The binder, a nanobody, covers a helical surface and an adjoining loop near the N terminus of the F0F1 ATP synthase delta subunit from Ruficoccus. All structures here are modeled, and the effects on binding are estimates that no experiment has tested.

Target: MDRKTEEHLKTLARKLVEISLDESGRVSAERVGDVLSTLEQHPPCHARNLRPLLKHYLAYIRREVARSQARLEYAGQMGESTLEEVRAELAEHYGRAIDIVAKENDELIAGFRVAIGDDVYDASLSGRLHALETSIA

Starting binder: EVQLQESGGGLVQAGGSLRLSCAASGSISSIDTMGWYRQAPGKQREVVAVIFSEGFIYYVDSVKGRFTISRDNAKNTVYLQMNSLKPEDTAVYYCNVDISGPGRYEEWGKGTLVTVSS

Numbering is sequential along each chain, not by an antibody scheme. Each step edits the parent, meaning the best binder so far.

## Step 1: Edits across the CDRs

In T33Y/E54G/F56V/G101K, the original T33 touches target K15, E54 touches target P44 and C45, and F56 lies against target L16, T38, L39 and P44. G101 has no steady partner.

The variant is predicted to perform worse than the parent. It has no reliable pose, possibly because valine cannot fill the space of the F56 ring.

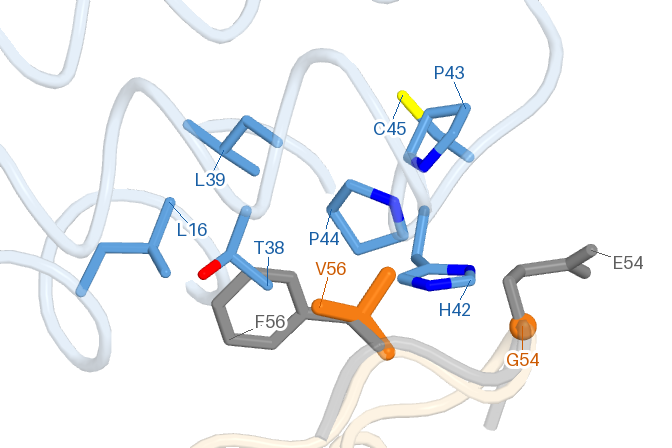
F56V/E54G on the parent's pose near target L16, L39 and P44, with old side chains gray, new ones orange and target residues blue. Each close-up shows one of several predicted models, with close polar atoms joined by dashes; the description keeps to bonds found in a majority of the models.

## Step 2: Positions 50 and 58

V50F/Y58D replaces V50, which grazes target K15 and I19, and Y58, which rests on target I19 and V35.

Predicted binding is weaker. The binder cannot be placed with confidence. Aspartate probably suits this nonpolar patch poorly, and F50 may crowd the interface.

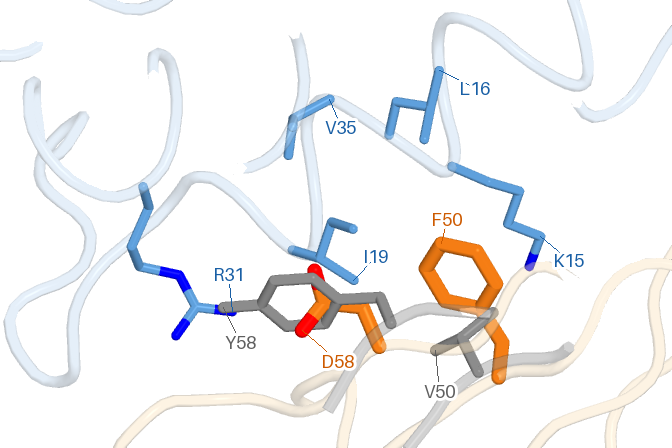
Y58D/V50F near target K15, I19 and V35.

## Step 3: Two glycines

G55N/G101S replaces glycines that make no steady contact with the target.

The model expects improved binding, and the variant becomes the parent. The pose shifts and N55 meets target H42. Binder F52 trades target P44 for I19, D61 gains a salt bridge to target R31, and E46 moves away from the like-charged target E23, though Y37 loses its hydrogen bond to target K15. S101 finds no partner, but either edit could drive the shift.

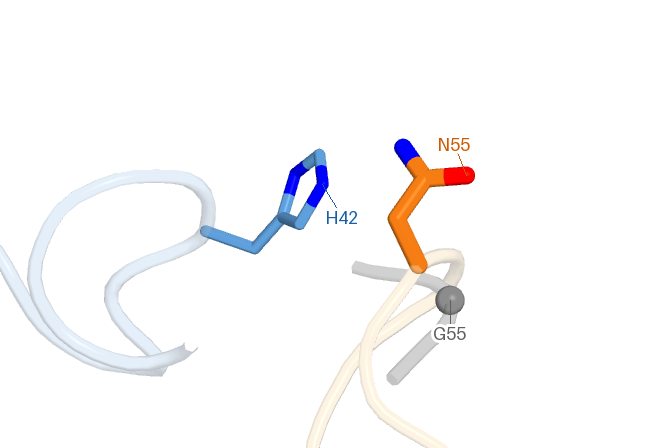
G55N beside target H42, with the old binder laid onto the new pose.

## Step 4: Arginines in CDR2

Before F52R/S53R/Y58R/N96Q, F52 covers target L12, K15, L16 and I19, and S53 grazes target H42 and P44. Y58 touches target I19, and N96 hydrogen-bonds to target K15.

Against the target, the variant is predicted to perform far worse than the parent. No dependable pose emerges, plausibly because the arginines bring positive charge to a nonpolar patch beside a lysine.

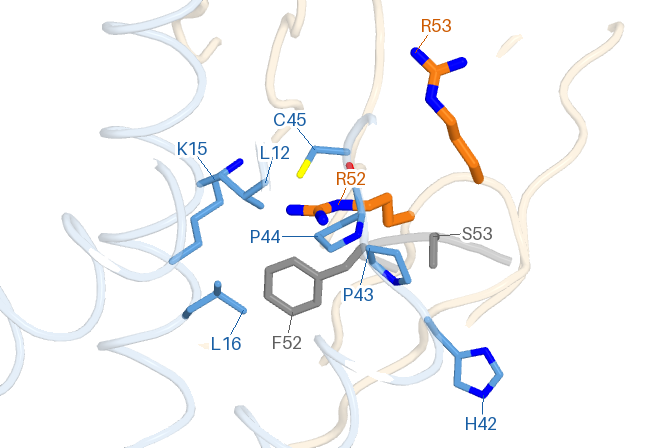
F52R/S53R on the parent's pose, near target L12, K15, L16 and P44.

## Step 5: Redistributing tyrosines

N55Y/Y58I/V97Y/R104Y alters residues that touch target H42, I19, K15 (only lightly) and H8, respectively.

Computed binding is much weaker. The pose is uncertain; the added rings may be too bulky, or the lost Y58 ring may matter.

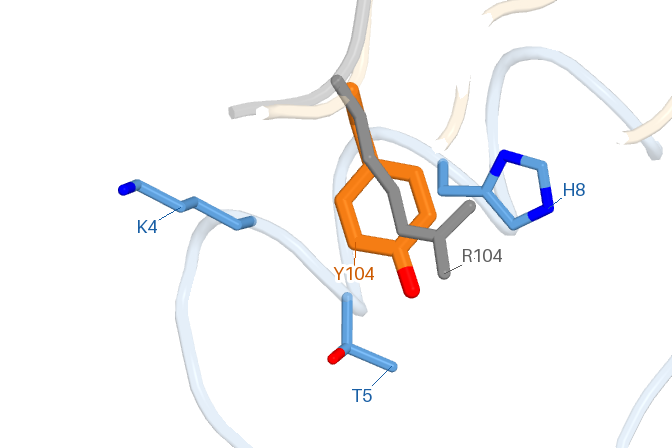
R104Y on the parent's pose, near target K4, T5 and H8.

## Step 6: Positions 52 and 103

F52L/G103R replaces the ring lying on target L12, K15, L16 and I19, along with a glycine that has no steady contact.

Binding is expected to improve, and both edits carry forward. L52 keeps target L12, K15 and L16, while R103 has no steady partner. Binder D32 and D98 now reach target T11, and Y37 regains its hydrogen bond to target K15, although the links to target H42 and R31 fade. The smaller leucine may let the binder settle better against the helix, but its effect is not isolated.

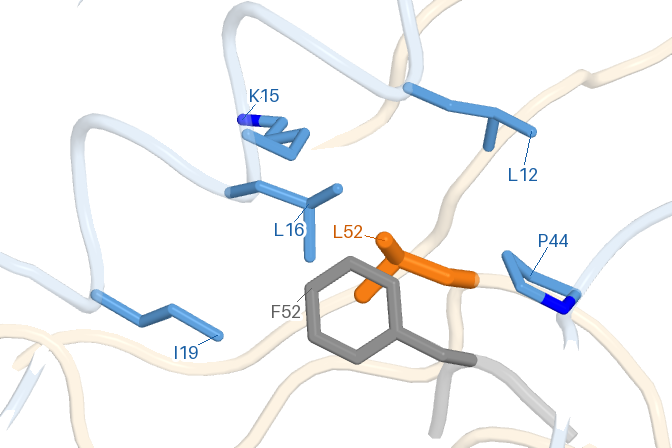
F52L among target L12, K15, L16 and I19.

## Step 7: Positions 53 and 98

In S53I/D98N, the original S53 touches target P44, while D98 touches target T11 and forms a salt bridge with target K15.

The variant is predicted to perform about on par with the parent, which stays. I53 contacts target H8 and L12, and N98 keeps target T11 but loses the salt bridge. New packing may offset the lost charge pair, or neither may matter much.

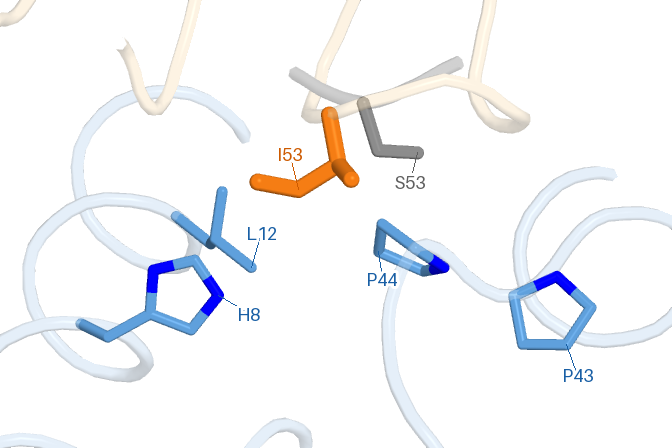
S53I near target H8, L12 and P44.

## Step 8: Neighbors in CDR1

D32R/T33V replaces D32, which hydrogen-bonds to target H8 and touches target T11, and T33, which rests on target K15.

Modeled binding is much weaker, with no trustworthy pose. Valine is close to threonine in size, so the likelier cause is a long, positive arginine facing a lysine-rich helix.

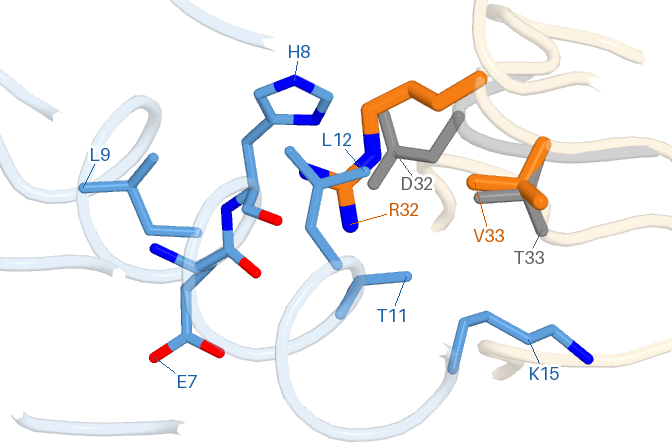
D32R/T33V on the parent's pose, near target H8, T11 and K15.

## Step 9: Positions 52 and 55

Before L52V/N55K, L52 sits against target L12, K15 and L16, and N55 only brushes target H42 and P43.

The model expects greatly diminished binding. V52 touches target L12 and P44 but no longer K15 or L16, while K55 still only brushes the loop. Valine seems too short here, though the added positive charge may contribute.

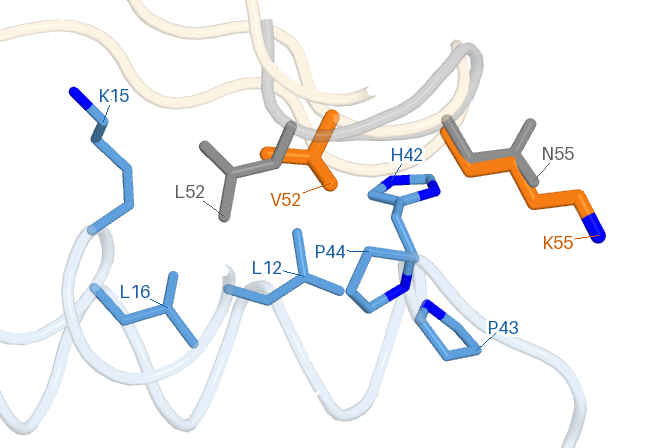
L52V/N55K near target L12, K15, L16 and H42.

## Step 10: Positions 31, 52, 55 and 104

I31M/L52F/N55R/R104G edits the same CDR2 pair. It also replaces I31, which has no steady contact, and R104, which touches target E7 and hydrogen-bonds to target T11.

The variant is predicted to perform far worse than the parent. M31 reaches target C45, F52 covers target K15, L16 and I19, and R55 meets target H42. However, G104 merely grazes target H8, and D32 loses its hydrogen bond to that histidine and its contact with target T11. The looser hold on this helix may outweigh the gains on the loop.

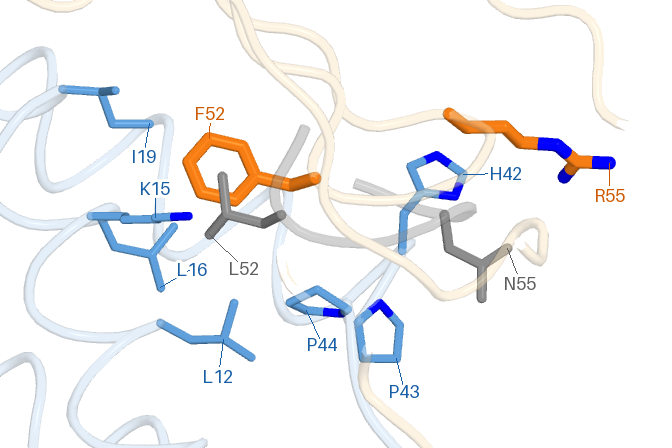
L52F/N55R near target K15, L16, I19 and H42.

## Step 11: Positions 33 and 56

T33Y/F56I replaces T33, on target K15, and F56, which spans target L16, I19, T38, L39 and P44.

Predicted binding is much weaker, and the binder's placement is unresolved. As in step 1, position 33 grows while position 56 loses its ring, so crowding and lost packing cannot be told apart.

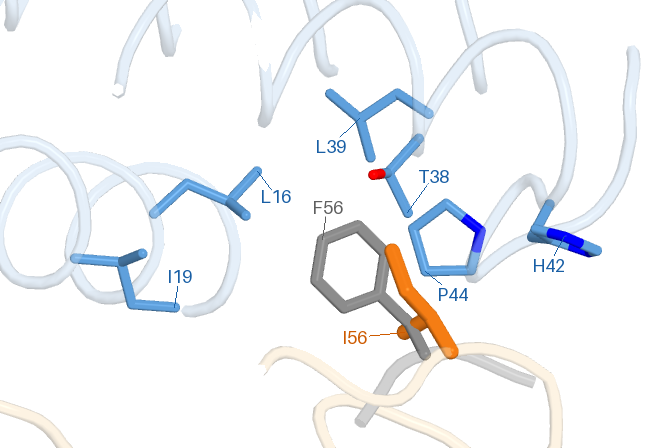
F56I among target L16, I19, T38, L39 and P44.

## Step 12: Acidic residues and position 55

In D32H/N55H/D98N/E106D, the original D32 hydrogen-bonds to target H8, N55 skims target H42 and P43, and D98 and E106 form salt bridges with target K15.

Binding is expected to be greatly diminished, and no reliable pose is found. D98N is tolerated alongside S53I in step 7, so the cost may come from shortening E106 as well, or from the histidines.

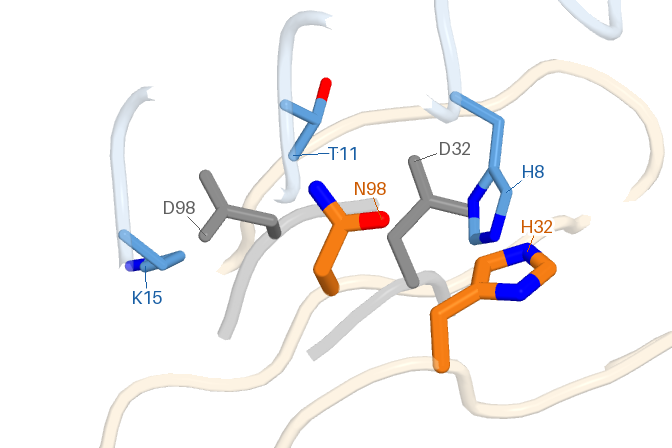
D32H/D98N near target H8, T11 and K15.

## Step 13: CDR1 and CDR3 together

Before I31M/T33V/N96E/E106S, I31 has no steady partner, and the others all meet target K15: T33 by packing, N96 by a hydrogen bond and E106 by a salt bridge. E106 also lies near the like-charged target E18.

The variant is predicted to perform better than the parent and replaces it. E96 now pairs with target K15, while S106 makes no steady contact. Moving the acid probably preserves the attraction while easing repulsion from target E18, though no edit is tested alone.

M31 lies against target H8 and makes a backbone hydrogen bond to it, and V33 touches target T11 and K15. Binder D32 loses its contacts, but S100 picks up target H8 and T11, and R104 gains a salt bridge to target E7.

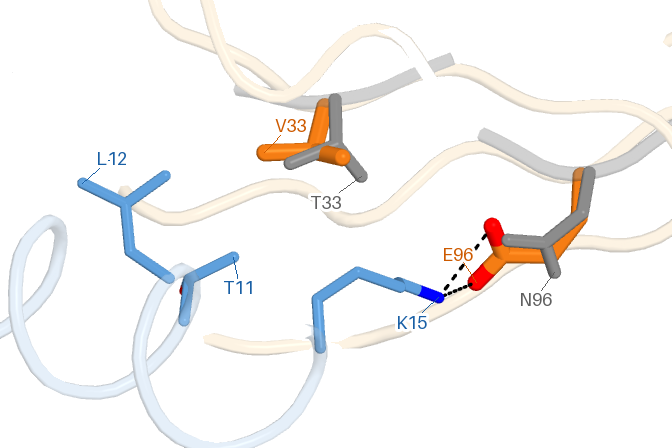
T33V/N96E near target T11, L12 and K15.

## Step 14: Position 50 and CDR3

In V50T/D98Q/P102I/R104I, the original V50 touches target K15, and D98 pairs with that lysine. The P102 backbone hydrogen-bonds to target R3, and R104 pairs with target E7.

Computed binding is much weaker. No convincing pose remains, perhaps because these salt bridges are removed and CDR3 loses the stiffness of proline.

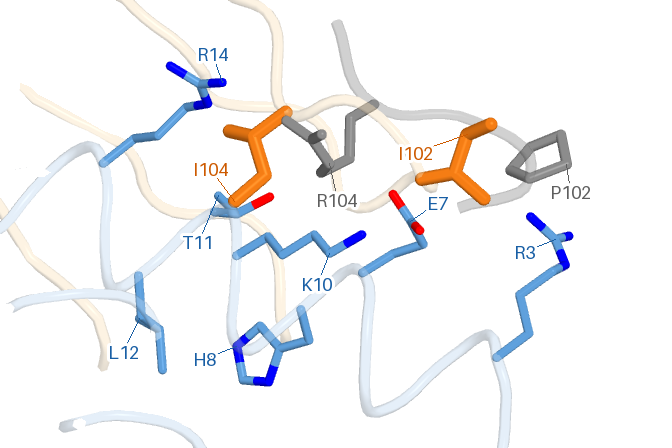
R104I/P102I on the parent's pose, near target R3, E7 and K10.

## Step 15: CDR2 and CDR3 together

L52K/F56G/D98E/S100R replaces L52 and F56, which both rest on target L16, along with D98, paired with target K15, and S100, hydrogen-bonded to target T11.

The model expects sharply diminished binding and cannot place the binder reliably. Adding a charge at 52 and removing the side chain at 56 probably dismantles the nonpolar core.

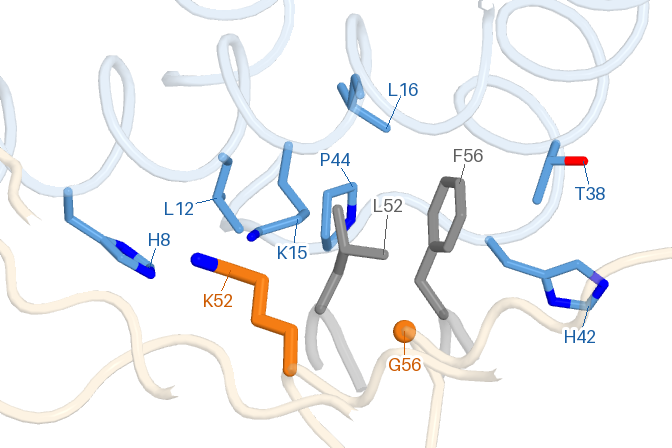
F56G/L52K on the parent's pose, near target L12, L16, T38 and P44.

## Step 16: Positions 53, 96, 100 and 104

Before S53R/E96V/S100G/R104K, S53 touches target P44 and S100 hydrogen-bonds to target T11. E96 and R104 pair with target K15 and E7, respectively.

The variant is predicted to perform far worse than the parent, and its pose is uncertain. Losing the E96 charge and S100 hydroxyl could explain this, as could crowding by R53.

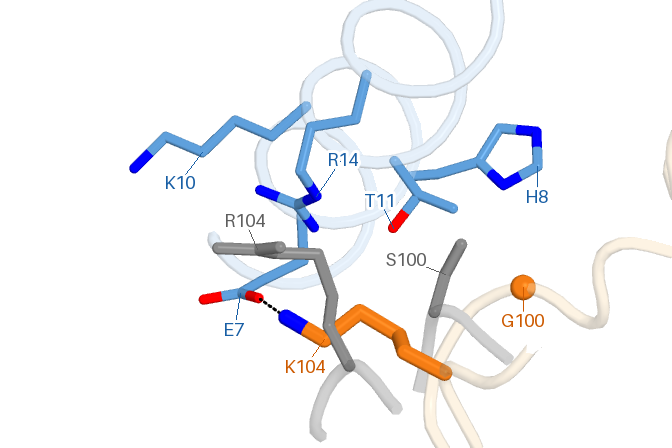
R104K/S100G near target E7, H8, K10 and T11.

## What the target wants

The best design comes from step 13 and is predicted to bind far better than the start, with a moderately confident interface. It carries I31M/T33V/F52L/G55N/N96E/G101S/G103R/E106S.

Final binder: EVQLQESGGGLVQAGGSLRLSCAASGSISSMDVMGWYRQAPGKQREVVAVILSENFIYYVDSVKGRFTISRDNAKNTVYLQMNSLKPEDTAVYYCEVDISSPRRYSEWGKGTLVTVSS

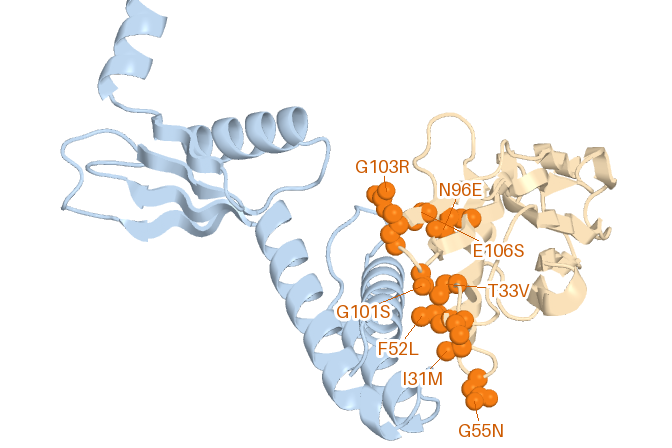
The final complex, with the target pale blue, the binder pale orange and side chains that differ from the start as orange spheres.

The predictions favor surrounding target K15 with acids at binder positions 96 and 98, small valines at 33 and 50, and Y37, which also hydrogen-bonds to target E18. A neutral residue at 106 avoids repelling that glutamate. Alongside, they favor a nonpolar core: L52 on target L12 and L16, F56 among target L16, T38, L39 and P44, and Y58 on target I19. Toward the target's N terminus, binder M31, S100, P102 and R104 hold target H8, T11, R3 and E7, respectively, through hydrogen bonds, packing and a salt bridge.

Because the edits come in groups, the role of any single position is an inference. The predictions favor avoiding positive charge at binder positions 32, 52, 53 and 55, valine at 52, tyrosine at 33, and the loss of either the rings at 56 and 58 or the arginine at 104.